Designing a nanobody against the ISPpu9 transposase

The binder covers a surface of the ISPpu9 transposase formed by its N-terminal segment, helical stretches and adjoining loops, where exposed hydrophobic side chains mix with lysines and polar groups.

Target: MAEAKSKLKIINPDAAGIDIGSTVHYVCVPEGRDKQHIQKFGCFTVDLHNLAKWLKKCQVRTVAMESTGVYWIPLFQILESYKFEVKLVNARHVKNVPGRKSDVQDCQWLQQLHSYGLLQGSFRPENLFKISER

Starting nanobody: QVQLQESGGGLVQAGGSLRLSCAASGNTYSLLIMGWYRQAPGKEREFVAAISIEGGTNYADSVKGRFTISRDNAKNTVYLQMNSLKPEDTAVYYCASGLGSYWGQGTQVTVSS

Folding the sequences together gives this model.
């Protein structure tokens, strides 16, 4: 069987993908940046700071995450304070892919698409939100 | 089910241009990522270009700057504008979805010197 000789070009080698949840977030970094390249974090402020510190440890520079509802907003604010580039994506375009059955697979898909430069669009809402503990 | 139908192939002189089209049908999720691959005789199929439903693009180094991928989401049609064609671009060009999960039948492009 013929196989593709070349793969898609990695455009963003330091890219992470984040699957946003109401109680936990799943985060995927490039393989090899940590022994466990997929981790989950809670939604309390301390958890979001630990998430950002882990991304720094993994030498991540740019993050793709969904903008569904309001649960992404506290994380977005913290990631910006750590100077990450954050690309906000439409969850409808990434969560309903056939064969995607878990939050782990969703964050892996986002990381893959971001690394290939296949995600476009971002916005920055001017809303005031409280970061609350869970 | 995904159906992909390529058109627009043909014979063109080196330095010329050609526009390929791919009419696609299927559910929205299967069409989120569309692209083109090509296969020359006796060689492995290779990636050419990909485009997402949101408009992000990825190009193989061998075609970057010469080829442009685009899509019309209302028509579920993906295009490959090929400029400055070289004899080494001679291949069967395949439309693909899902980064190679589904394939069209292919359209022949032949670039003569």
């Amino acid at each position: 069987m013929a196989e593709a000789k070349s793969k898609l070009k990695i455009i963003n080698p330091d890219a992470a993908g984040i699957d946003i949840g109401s109680t936990v977030h799943y985060v995927c970094v490039p393989e090899g940046r940590d022994k466990q390249h997929i981790q989950k974090f809670g939604c309390f402020t301390v958890d979001l700071h630990n998430l950002a510190k882990w991304l720094k440890k993994c030498q991540v520079r740019t993050v793709a995450m969904e903008s569904t509802g309001v649960y992404w907003i506290p994380l977005f604010q913290i990631l910006e304070s750590y100077k990450f580039e954050v690309k906000l994506v439409n969850a409808r375009h990434v969560k309903n892919v056939p064969g995607r059955k878990s939050d782990v697979q969703d964050c892996q898909w986002l990381q893959q698409l971001h690394s290939y430069g296949l995600l476009q669009g971002s916005f920055r809402p001017e809303n005031l939100f409280k970061i609350s503990e869970r | 089910q995904v159906q992909l139908q390529e058109s627009g192939g043909g014979l063109v002189q080196a330095g010329g241009s050609l526009r390929l089209s791919c009419a696609a049908s299927g559910n929205t999720y299967s069409l989120l990522i569309m692209g083109w691959y090509r296969q020359a005789p006796g060689k492995e199929r290779e990636f050419v270009a990909a485009i997402s439903i949101e408009g992000g693009t990825n190009y193989a180094d061998s075609v970057k700057g010469r080829f442009t991928i685009s899509r019309d989401n209302a028509k579920n049609t993906v295009y490959l504008q090929m400029n400055s064609l070289k004899p080494e671009d001679t291949a069967v060009y395949y439309c693909a979805s899902g980064l190679g999960s589904y394939w069209g039948q292919g359209t022949q492009v032949t670039v003569s010197s």

Numbering runs sequentially along each chain rather than following an antibody scheme. All structures and outcomes here are computed predictions, untested by experiment. Each trial edits the best design so far, the incumbent, and is compared with it.

1. What do E54D and G55Y do in CDR2? Result: Predicted affinity is essentially unchanged, and the starting design stays. The shorter acid trades a hydrogen bond with target H93 for one with the target's Q120 backbone. Y55, like the glycine before it, only grazes Q120.

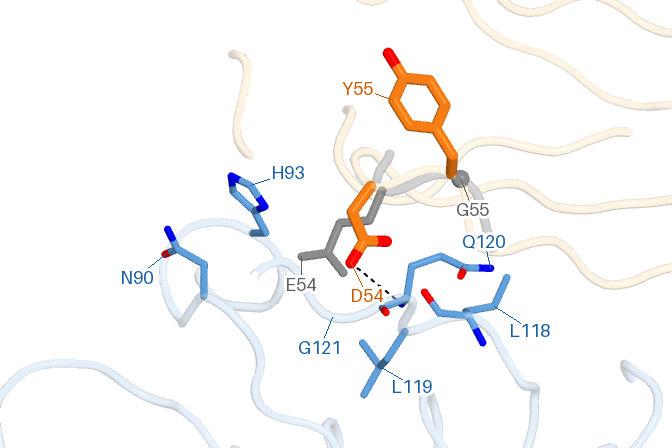
E54D and G55Y near target H93 and Q120, with old side chains gray, new ones orange and target residues blue. The close-ups each come from a single predicted structure, whose polar contacts are dashed; only those that persist from model to model count as bonds in the text.

2. How does E54Y fare? Result: It comes out ahead in the prediction and becomes the incumbent. The pose shifts, and position 54 gives up its hydrogen bond with target H93 to lie against target W109, L113 and L119. Covering these hydrophobic side chains probably outweighs the contacts lost elsewhere.

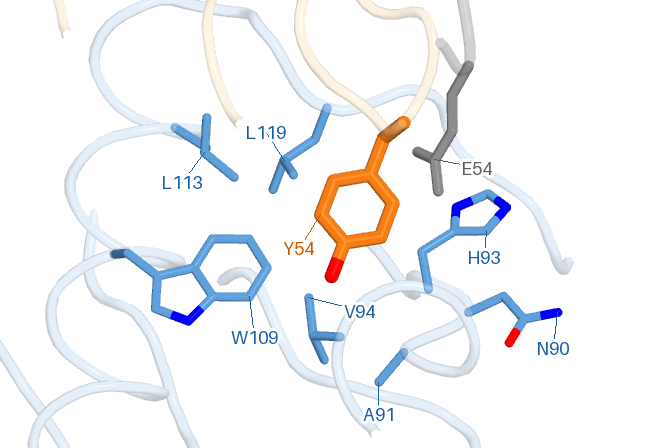
E54Y with target H93, W109, L113 and L119.

3. What follows from S52N with Y54H in CDR2? Result: Predicted affinity falls sharply. N52 retains serine's hydrogen bond to the target's L118 backbone. H54 bonds to target W109 and the H93 backbone but leaves L113 and L119, and the binder moves. Lost hydrophobic contact may matter, though the edits' effects cannot be separated.

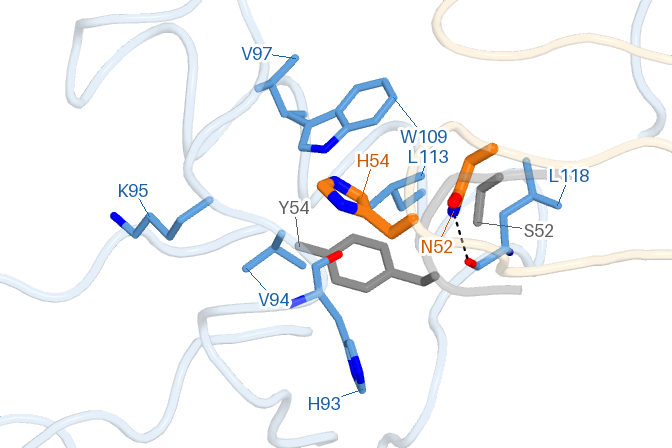
S52N and Y54H among target H93, W109, L113 and L118.

4. And Y29D with I33V in CDR1? Result: The pair is superior by the score and is kept. Y29 touches target Q105, whereas D29, in a shifted pose, meets target R92 and N96, plausibly a good setting for an acid. V33 preserves isoleucine's contacts with target L113 and L118, and binder L32 gains target H93 and L113.

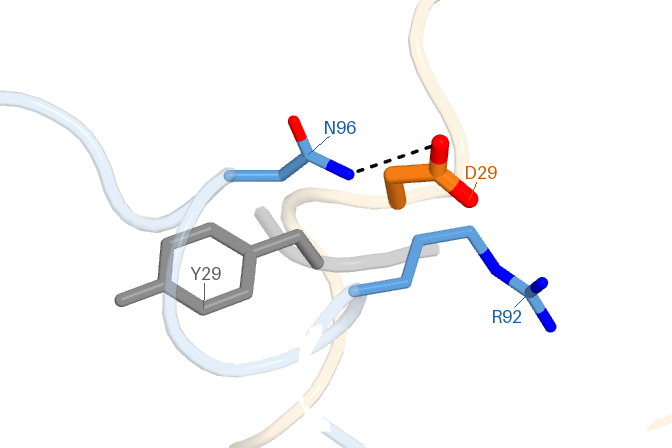
Y29D near target R92 and N96, with the old binder laid onto the new pose.

5. What happens with G98Q and S101A in CDR3? Result: These edits are predicted to improve binding and join the incumbent. Glycine scarcely reaches target W109, while glutamine rests against both W109 and V97. A101 sits against target P98, which serine only brushes. Either edit could help by covering more nonpolar surface.

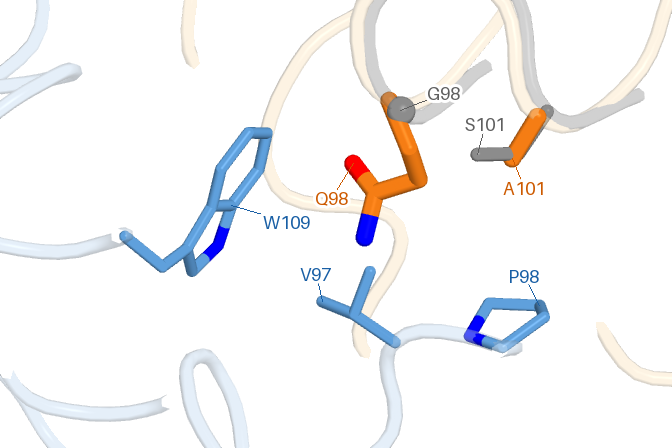
G98Q and S101A beside target V97, P98 and W109.

6. How do Y54S, N58W and A101Y perform together? Result: They come out far behind in the prediction, with no reliable pose. In the incumbent, Y54 by now lies against target V89, L119, G121 and S122, with hydrogen bonds to H93 and the N90 backbone. Binder N58 bonds to the target backbone at K9 and Y116. Serine cannot match tyrosine's reach, and the larger residues at 58 and 101 may crowd the interface, but the cause is unresolved.

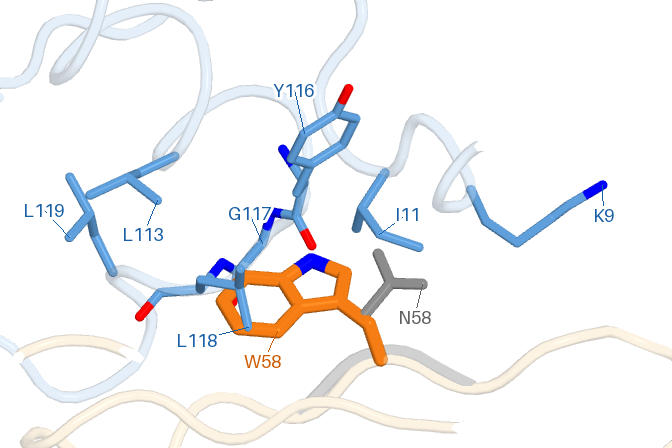
N58W near target K9, I11 and Y116, with the variant laid onto the earlier design's pose.

7. What about Y54E alone? Result: Predicted affinity falls, so tyrosine stays. Glutamate offers only a hydrogen bond to target S122, giving up the ring's contacts with V89 and L119 and its bonds to N90 and H93. In this background, that seems too little compensation.

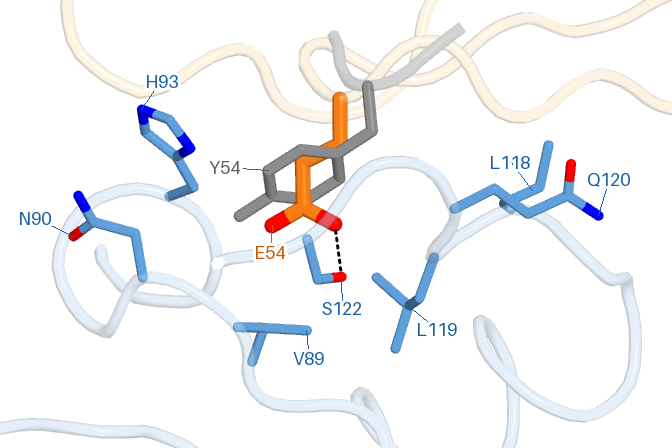
Y54E among target V89, H93, L119 and S122.

8. What comes of I51F in CDR2 with L99Y in CDR3? Result: The variant is markedly inferior by the score. F51 loses isoleucine's faint contact with target L118. Y99 keeps target L8 and Y116 but exchanges W109 for Q112 as the pose shifts. The ring may fit this hydrophobic patch less well than leucine, although F51 could also disturb CDR2.

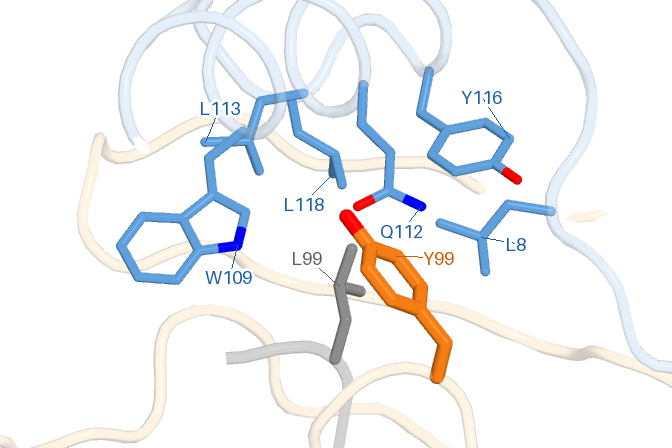
L99Y with target L8, W109, Q112 and Y116.

9. What is the effect of L31F in CDR1 with Y54E and G56K in CDR2? Result: Predicted affinity rises, and all three edits are carried forward. K56 replaces glycine's backbone hydrogen bond to target Q120 with contact along the loop from G117 to Q120. E54 bonds to target H93 and the Q120 backbone, while binder D29 gains a salt bridge with target K95. Position 31 makes no consistent contact before or after. Since Y54E alone is unfavorable, its companions seem to make the difference, with K56 the likelier contributor.

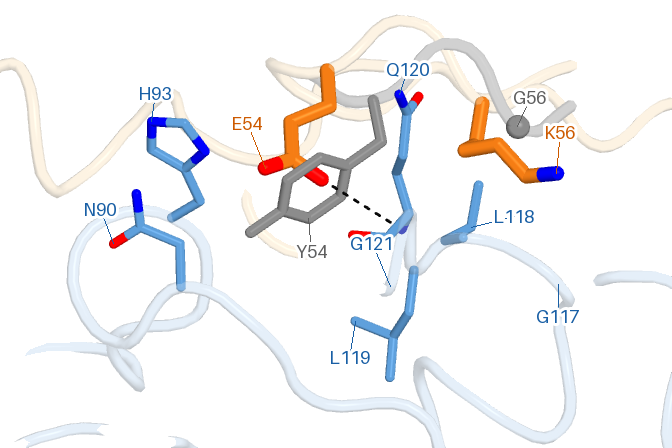
Y54E and G56K beside target H93 and the G117 to Q120 loop.

10. How do S30Q in CDR1 and L99R fare? Result: They are predicted to impair binding severely. Position 30 remains at the fringe of target P98. R99 keeps target W109 but loses L8 and Y116, and the pose moves, breaking binder S52's hydrogen bond to target L118. A charged side chain probably suits this hydrophobic site poorly.

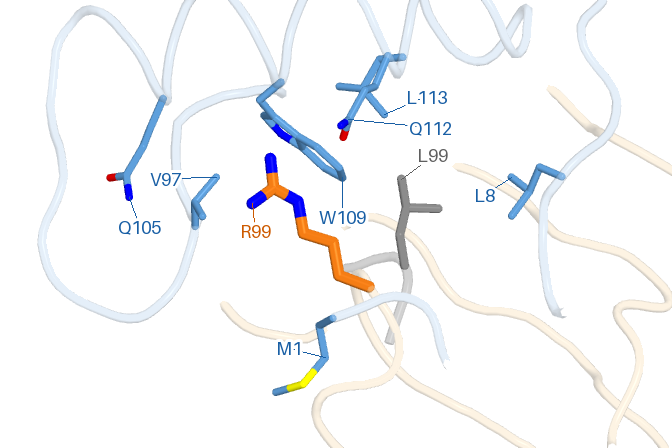
L99R near target L8, W109 and L113.

11. What do E54H and K56T change? Result: The pair comes out well behind in the prediction. H54 bonds to target Q120 but loses H93, and short T56 only skims the target loop that lysine lies along. Binder S52 also loses its hydrogen bond, suggesting a looser hold by CDR2 as a whole.

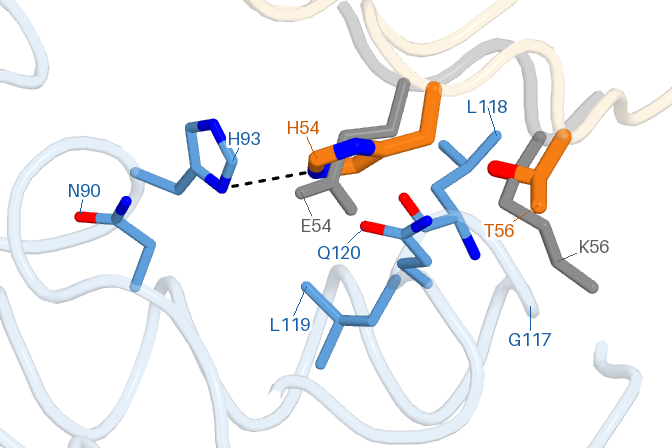
E54H and K56T near target H93, L118 and Q120.

12. What about L32H in CDR1 with L99E and Y102E in CDR3? Result: Predicted affinity falls steeply, and no dependable pose emerges. In the incumbent, L32 touches target H93, V94 and K95, L99 meets target L8, W109 and Y116, and Y102 covers target V97. Making all three more polar plausibly undermines this packing.

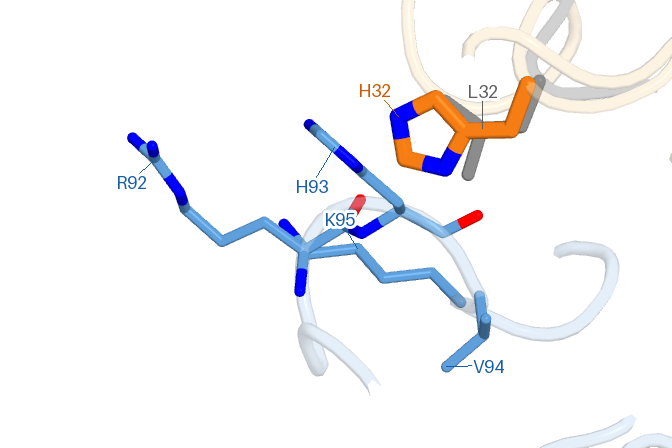
L32H beside target H93, V94 and K95, with the variant laid onto the earlier design's pose.

13. How do D29E and N58Q, each a carbon longer, compare? Result: The variant is far inferior by the score. E29 still touches target K95 but loses the salt bridge. Q58 preserves asparagine's contacts, yet binder S52 parts from target L118 and binder K56 from target G117. Side-chain length may matter at either edited site.

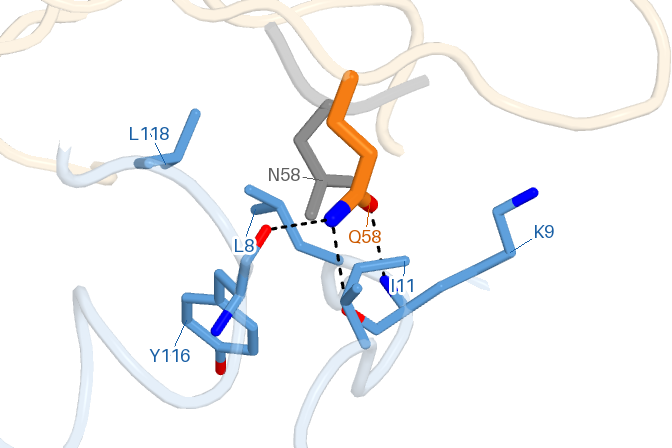
N58Q with target L8, K9 and Y116.

14. What follows from S52D, E54S and Y59H in CDR2? Result: They are predicted to impair binding greatly, leaving the pose uncertain. D52 would bring a charge beside target L118, and S54 may be too short to link target H93 and Q120 as glutamate does. Binder Y59 hardly contacts target K9, so its role is unclear.

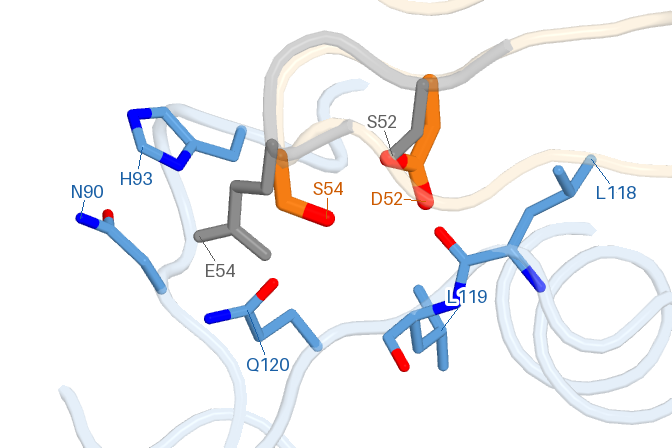
S52D and E54S near target H93, L118 and Q120, with the variant laid onto the earlier design's pose.

15. And S52T with L99D? Result: Predicted affinity falls heavily, without a trustworthy pose. Aspartate would place a charge where leucine meets target L8, W109 and Y116, which is probably costly. Threonine keeps a hydroxyl, but its extra methyl might crowd target L118.

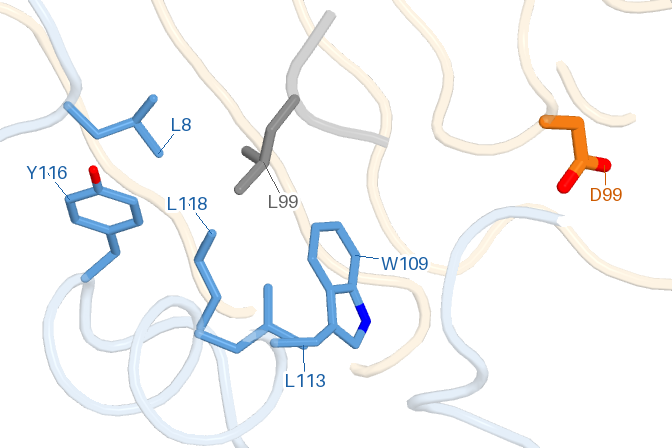
L99D among target L8, W109 and Y116, with the variant laid onto the earlier design's pose.

The best design overall comes from trial 9. It carries Y29D, L31F, I33V, G56K, G98Q and S101A, with position 54 back at glutamate. It is far superior to the start by the score, and its interface is confidently predicted.

Final nanobody: QVQLQESGGGLVQAGGSLRLSCAASGNTDSFLVMGWYRQAPGKEREFVAAISIEGKTNYADSVKGRFTISRDNAKNTVYLQMNSLKPEDTAVYYCASQLGAYWGQGTQVTVSS

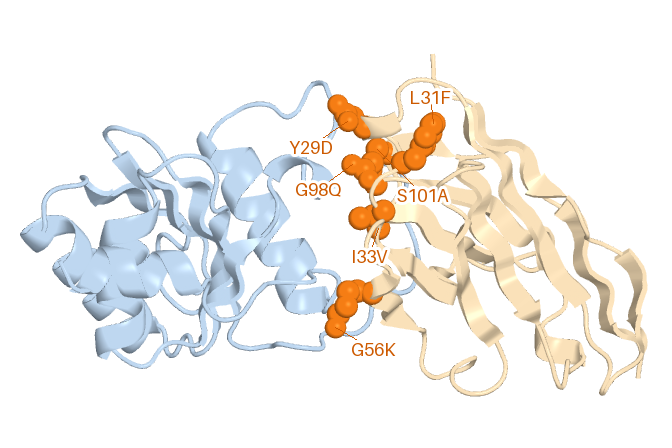
The final complex, with the target pale blue, the binder pale orange and side chains that differ from the start as orange spheres.

What does this target want from a binder? The predictions favor leucine at binder position 99, against target L8, W109 and Y116, with Q98, A101 and Y102 around target V97. In CDR1 they favor a short acid at 29 for target K95 and leucine at 32 beside target H93 and V94. In CDR2 they favor small, polar S52 and N58 bonding to the target backbone, and a long side chain, lysine, at 56 along the target's G117 to Q120 loop. Position 54 depends on context: tyrosine is preferred until glutamate arrives with K56 and F31.

The predictions argue against charge or an aromatic ring at 99, larger residues at 52 or 58, a longer acid at 29 and a shorter side chain at 56. Each was tried only alongside other edits, so these cautions remain inferences.